# Redesigning a nanobody against a bacterial nucleotidyltransferase

An arginine on one helix of this bacterial nucleotidyltransferase met four residues of the starting nanobody at once, its long, positively charged side chain offering both polar and greasy surfaces. The effects on binding described here came from computation rather than experiment, as did the structures.

Target sequence: MSRDTNLYLRDMVEACSRIAEYADGRDSADIFGDRKRRDAILWNLLVLGEAAKGVPADVRARFPAIEWRKIAGFRDVLAHGYFGLDEDIVWDVIENKLPGLLTLLRDAAV

Starting nanobody: QVQLQESGGGLVQAGGSLRLSCAKSGRNLDILIMGWFRQAPGKEREFVAAINLLVNNANYADSVKGRFTILRDKGMNTAYLQMNSLEPEDTAVYYCAAGGDFYEDEESFEFWGQGTQVTVSS

Backbone model:
Amino acid sequence: MSRDTNLYLRDMVEACSRIAEYADGRDSADIFGDRKRRDAILWNLLVLGEAAKGVPADVRARFPAIEWRKIAGFRDVLAHGYFGLDEDIVWDVIENKLPGLLTLLRDAAV
Amino acid sequence: QVQLQESGGGLVQAGGSLRLSCAKSGRNLDILIMGWFRQAPGKEREFVAAINLLVNNANYADSVKGRFTILRDKGMNTAYLQMNSLEPEDTAVYYCAAGGDFYEDEESFEFWGQGTQVTVSS
Repeated sequence: MSRDTNLYLRDMVEACSRIAEYADGRDSADIFGDRKRRDAILWNLLVLGEAAKGVPADVRARFPAIEWRKIAGFRDVLAHGYFGLDEDIVWDVIENKLPGLLTLLRDAAV
Repeated sequence: QVQLQESGGGLVQAGGSLRLSCAKSGRNLDILIMGWFRQAPGKEREFVAAINLLVNNANYADSVKGRFTILRDKGMNTAYLQMNSLEPEDTAVYYCAAGGDFYEDEESFEFWGQGTQVTVSS
């Protein structure tokens, strides 16, 4: 695994870890009612998807359980949305998708 | 599991309007896109419109841009296709589709309705 690829995977791990930290012990209302926390979580979702785009296709093929297209697409959609955000979808990602993704990314970044 | 049910098709004269509805049933927060495809007799199925459920952003085929509008009602779990200024070339079976990623290629849509006929007479 190249040095640049490993850095992208580590950026993804760090972004997921920060999101988990910022959301820890909070429900959807707490997260989205706190503008600073909401913005920090959304920023790290953008970082996650941007880093995913940096991972080469051959490396992505080695880890098919990671939903690479969806991660990158999520970033692209967020970057173009200002006022129409569906907070239920974002919270579902945080609660139900990110823990498994973080585990998979940590294994990939070894 | 997600099920899609279309309604609102029918016969209309050129220049007229129709509104198609697609009711999504089943609990599924994994659906990120809903859209409409159509298939005219003897042709391949083609993309018409899609709406991104995360940010409520819509995208359209060039042939329908400015005439068709896709909308969704989150509370009703329903997507709509408002079709204005209909032309005979819009005659087709219209399919509602839904998928778990953000791409609009046909292969990204996992769930499909059974279709509703739209016929535009000249």

Residues are numbered sequentially along each chain, without an antibody numbering scheme. That arginine, the target's Arg69, faced the binder's CDR3 loop. CDR2 covered a hydrophobic patch around the target's Val77, while CDR1 reached Ile89, Asp92 and Lys97. Each round made one mutation in the working design, the best binder up to that point.

## Round 1: Asn57 to Glu

With Asn57 changed to Glu, binding was expected to stay about level. This CDR2 asparagine had no consistent contact with the target, and glutamate only grazed the target's His80 and Gly81, apparently too lightly to matter. The working design kept Asn57.

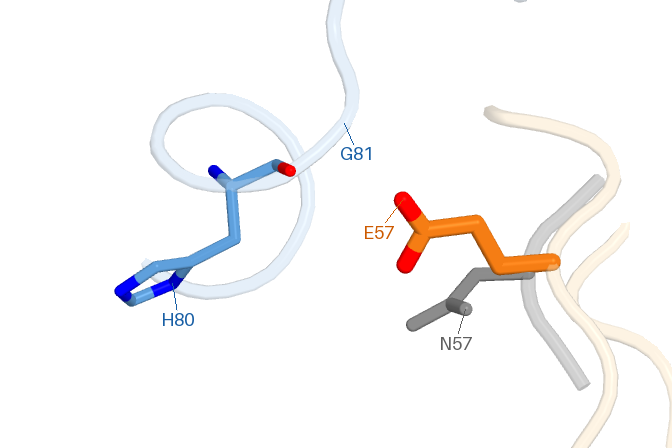
Asn57 to Glu near the target's His80 and Gly81, with the old side chain gray, the new one orange and target residues blue. Each close-up shows one of several predicted models, with close polar atoms joined by dashes; the discussion ignores those that don't recur across predictions.

## Round 2: Phe102 to Tyr

The Phe102 to Tyr form was predicted to grip the target more tightly. In CDR3, phenylalanine had rested against the target's Gly73, Phe74 and Val77. Tyrosine kept these contacts and added Lys70.

Elsewhere, the binder's Tyr103 gained packing on Gly73 and a hydrogen bond to Asp76, and its Leu29 reached Asp88. Its Leu32 lost Lys70, and its Leu54 lost Leu78. The benefit may therefore have come from a resettled interface as well as the longer side chain. Tyr102 joined the working design.

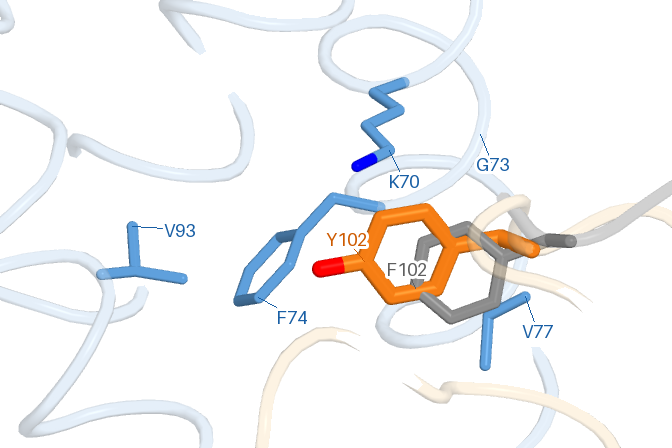
Phe102 to Tyr beside the target's Lys70, Gly73, Phe74 and Val77.

## Round 3: Leu53 to Pro

Next came Leu53 to Pro, which badly hurt predicted binding and left no reliable pose. This CDR2 leucine had only brushed the target's Asp86 and Ile89, so lost contacts hardly explained the result. Proline restricts the backbone and may have distorted the loop next to the binder's well-packed Leu54. Leu53 stayed.

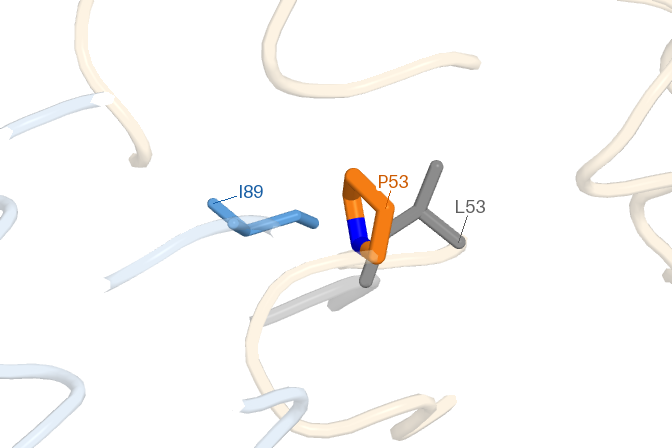
Leu53 to Pro near the target's Ile89.

## Round 4: Leu54 to Val

As a result of changing Leu54 to Val, predicted affinity was lost. This CDR2 leucine had nestled among the target's Phe74, Val77, Leu85 and Ile89, with a backbone hydrogen bond to Asp86. Valine kept all but Leu85, suggesting it was too short to fill the patch. The binder's Leu29 gained Ile89, but its Asp101 and Tyr103 lost packing on Arg69 and Asp76, respectively. Leucine was retained.

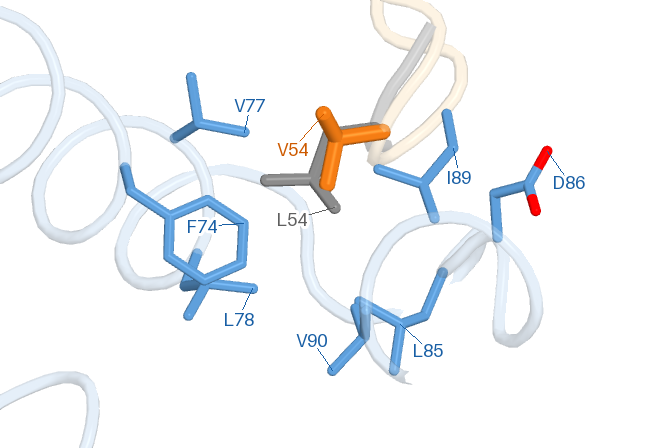
Leu54 to Val among the target's Phe74, Val77, Leu85, Asp86 and Ile89.

## Round 5: Asp30 to Tyr

Once Asp30 became Tyr, binding was expected to fall sharply, and no dependable pose emerged. The CDR1 aspartate had formed a salt bridge with the target's Lys97, despite lying near the like-charged Asp92. Tyrosine removed that repulsion, but losing the bridge or adding a bulky ring probably cost more. Asp30 remained.

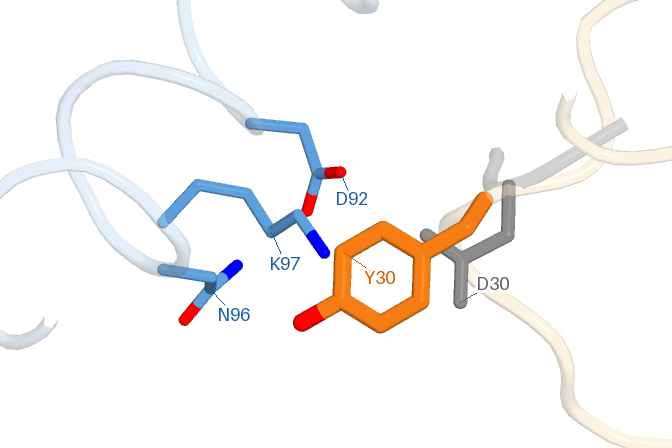
Asp30 to Tyr near the target's Asp92 and Lys97.

## Round 6: Gly100 to Arg

The Gly100 to Arg form held the target more tightly in the model. Both residues made the same backbone hydrogen bond from CDR3 to the target's Lys70, so the contacts did not explain the gain. Replacing flexible glycine may have steadied the loop. Arg100 was carried forward.

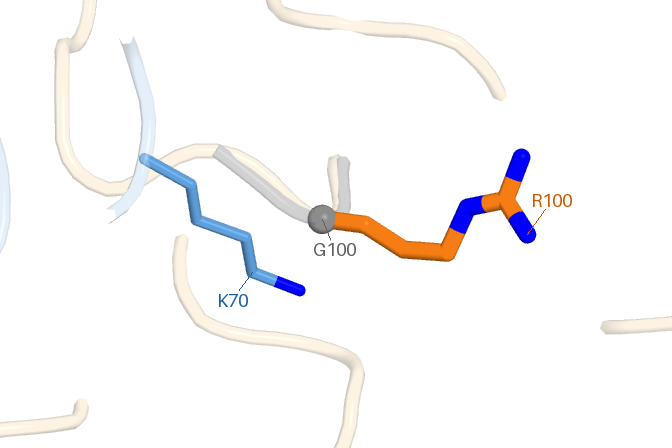
Gly100 to Arg beside the target's Lys70.

## Round 7: Leu54 to Val

Leu54 to Val, now tried alongside Arg100, again hurt predicted binding. Valine preserved the backbone bond to the target's Asp86 but packed only against Val77, giving up Phe74, Leu85 and Ile89. The binder's Tyr102 picked up contact with Val77, apparently without compensating. Leu85 was lost in both valine variants, supporting the idea that reach mattered. Leu54 stayed.

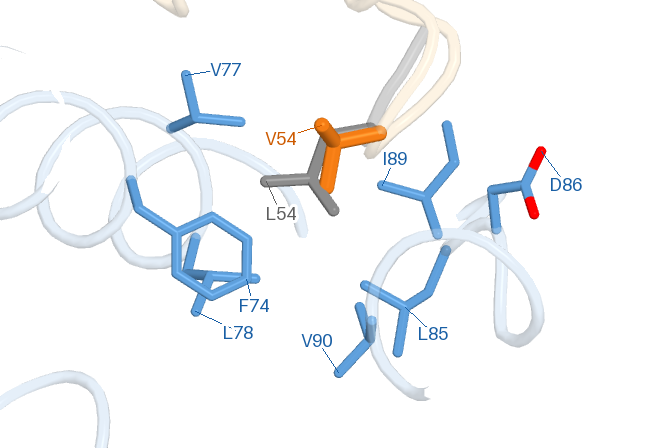
Leu54 to Val in the Arg100 design, with the target's Phe74, Val77, Leu85, Asp86 and Ile89.

## Round 8: Leu29 to Arg

With Leu29 changed to Arg, predicted affinity was neither appreciably gained nor lost. The CDR1 leucine had lain against the target's Asp88 and Asp92. Although arginine might seem a natural partner for these acids, it formed no salt bridge and merely skimmed Asp92. The binder's framework Lys74 also lost packing on Asp86. The working design kept Leu29.

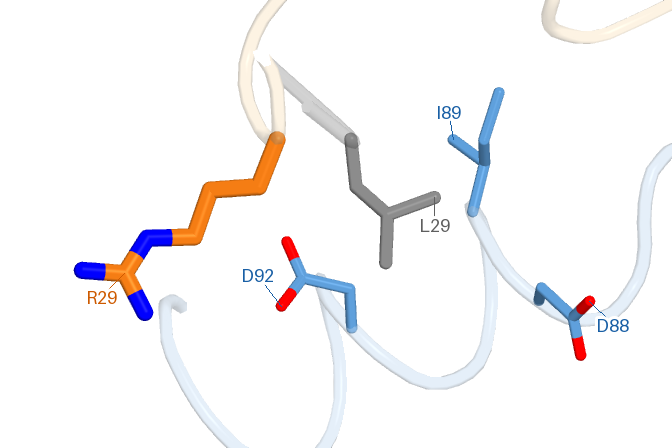
Leu29 to Arg near the target's Asp88, Ile89 and Asp92.

## Round 9: Asn52 to Lys

Once Asn52 was replaced by Lys, binding was expected to drop steeply, with no trustworthy pose. The compact CDR2 asparagine had sat against the target's Val77. A long, charged lysine was probably hard to accommodate against that nonpolar surface. Asn52 was kept.

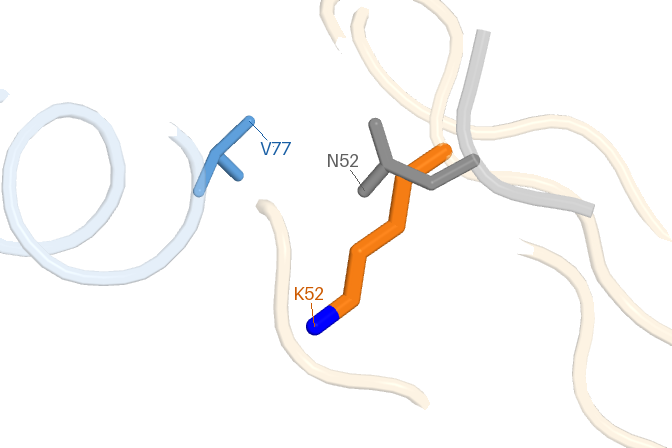
Asn52 to Lys beside the target's Val77.

## Round 10: Leu54 to Gln

The Leu54 to Gln form was predicted to grip far less tightly and could not be placed with confidence. Glutamine had the length that valine lacked, but its polar amide likely suited the target's Phe74, Val77, Leu85 and Ile89 poorly. Together, the variants suggested that this position needed both reach and hydrophobicity. Leucine remained.

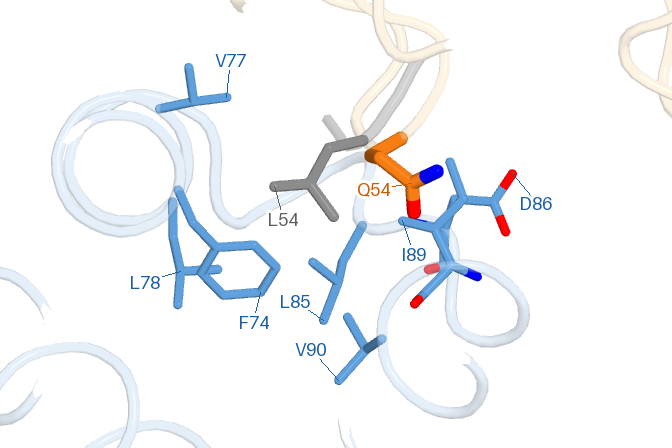
Leu54 to Gln, laid onto the earlier design's pose, among the target's Phe74, Val77, Leu85 and Ile89.

## Round 11: Leu32 to Pro

Then came Leu32 to Pro, which greatly harmed predicted binding and yielded no convincing pose. Leucine had packed from CDR1 onto the target's Ile89. Proline may have both removed that hydrophobic contact and bent the loop. Leu32 stayed.

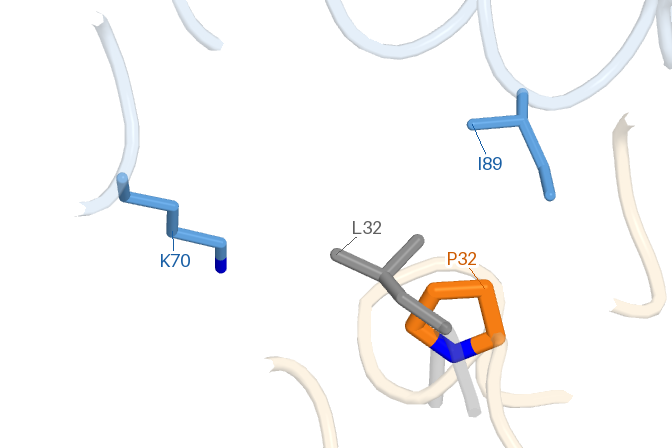
Leu32 to Pro, laid onto the earlier design's pose, near the target's Lys70 and Ile89.

## Round 12: Tyr103 to Ala

Changing Tyr103 to Ala cost a great deal of predicted affinity, and the binder found no reliable placement. This CDR3 tyrosine had lain against the target's Arg69 and Gly73 and hydrogen-bonded to Asp76. Alanine's methyl group could presumably replace neither the broad ring nor its hydroxyl. Tyr103 was retained.

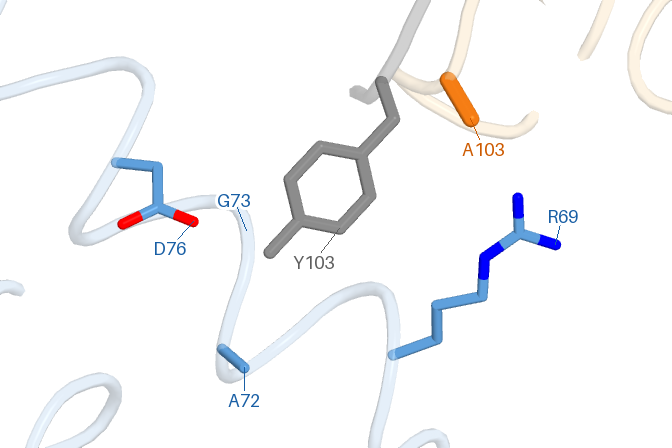
Tyr103 to Ala near the target's Arg69, Gly73 and Asp76.

## Round 13: Tyr103 to Gln

With Tyr103 changed to Gln, binding was also expected to decrease sharply. Glutamine still packed on the target's Arg69 but lost Gly73 and the hydrogen bond to Asp76. New contacts from the binder's Leu54 to Leu78 and Tyr102 to Val77 did not make up the difference. A flexible polar chain seemed a poor substitute for the ring, and Tyr103 stayed.

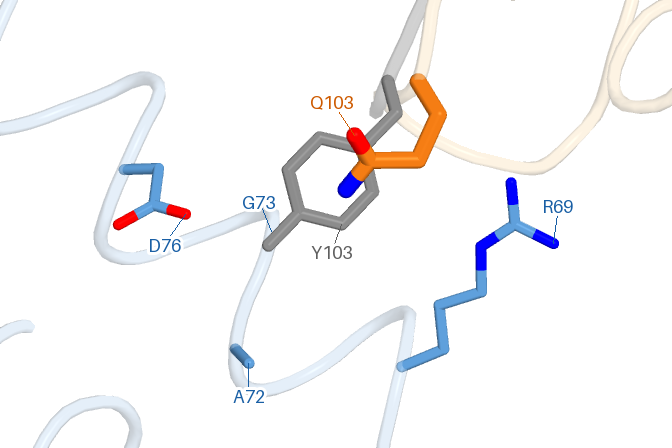
Tyr103 to Gln near the target's Arg69, Gly73 and Asp76.

## Round 14: Asp101 to Glu

The Asp101 to Glu form was predicted to hold the target more firmly. Aspartate had both packed against the target's Arg69 and formed a salt bridge with it, whereas glutamate kept only the bridge. The extra methylene may have eased the geometry of this CDR3 charge pair, though the contacts alone did not account for the gain. Glu101 entered the working design.

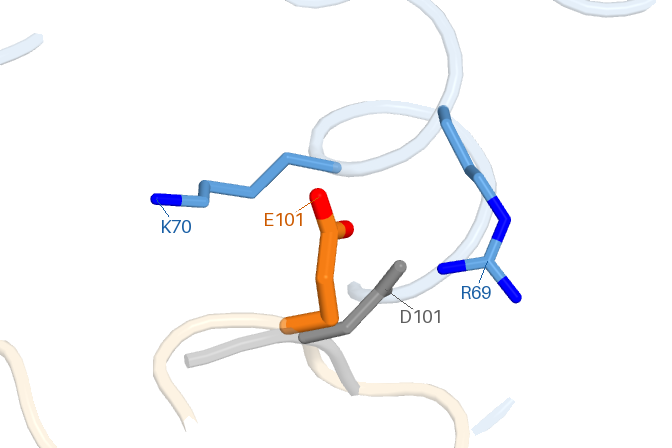
Asp101 to Glu beside the target's Arg69 and Lys70.

## Round 15: Asn57 to Arg

Asn57 to Arg left predicted binding essentially unchanged. Where asparagine had no steady partner, arginine hydrogen-bonded to the backbone of the target's His80. Bonds at an exposed edge compete with water, which may explain why this one added so little. Neither charge had helped here, and Asn57 remained.

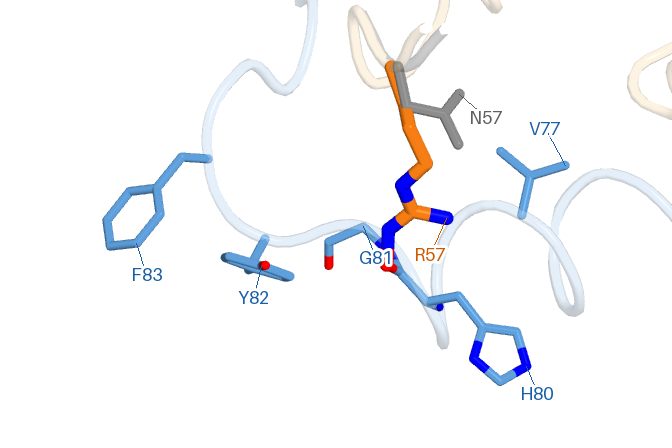
Asn57 to Arg near the target's His80 and Gly81.

## Round 16: Asp105 to Phe

As a result of changing Asp105 to Phe, much predicted affinity was lost. The CDR3 aspartate had made another salt bridge to the target's Arg69, which phenylalanine scarcely touched. The binder's Ser108 also lost its hydrogen bond to Arg69, suggesting a wider disturbance of this polar network. Asp105 was kept.

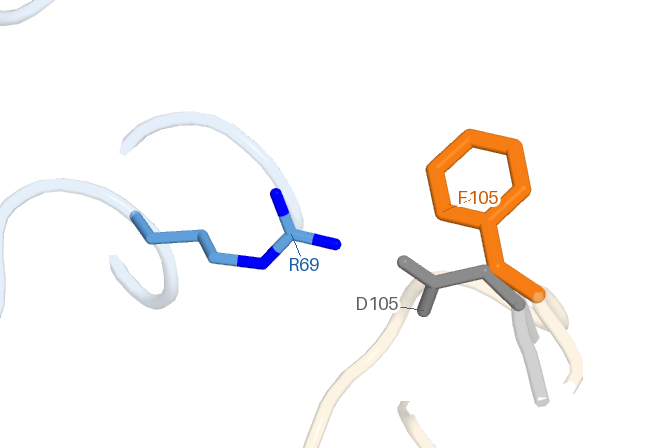
Asp105 to Phe beside the target's Arg69.

## The resulting design

The best design combined Phe102 to Tyr, Gly100 to Arg and Asp101 to Glu, all in CDR3. It was predicted to bind far better than the starting nanobody, although confidence in its modelled interface was only moderate.

Final nanobody: QVQLQESGGGLVQAGGSLRLSCAKSGRNLDILIMGWFRQAPGKEREFVAAINLLVNNANYADSVKGRFTILRDKGMNTAYLQMNSLEPEDTAVYYCAAGREYYEDEESFEFWGQGTQVTVSS

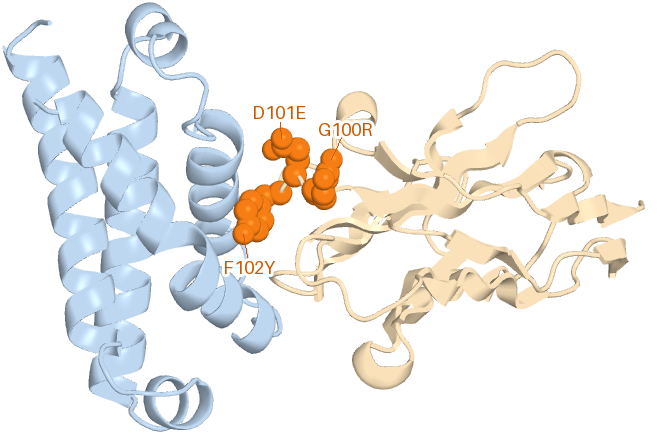
The whole final complex, with the target pale blue, the binder pale orange and the side chains that differ from the start as orange spheres.

## What this target wants from a binder

The predictions favored surrounding the target's Arg69 with acids, the binder's Glu101 and Asp105, supported by its Ser108. Along the same helix they favored two binder tyrosines: Tyr102 against Lys70, Gly73 and Phe74, and Tyr103 spanning Arg69 to Asp76. Arginine was preferred to glycine at binder position 100, for uncertain reasons.

At the hydrophobic patch, the predictions favored the binder's full-length, nonpolar Leu54, with compact Asn52 against Val77 and Leu32 against Ile89. The binder's acidic Asp30 suited the target's Lys97. Salt bridges from framework Arg72 and Lys74 to the target's Asp86, and from Lys74 to Asp88, were present but untested.

Binder positions 29 and 57 tolerated charge without predicted benefit. The changes to avoid were proline at 32 or 53, lysine at 52, a shorter or polar residue at 54, loss of the ring at 103, and aromatics in place of the acids at 30 and 105.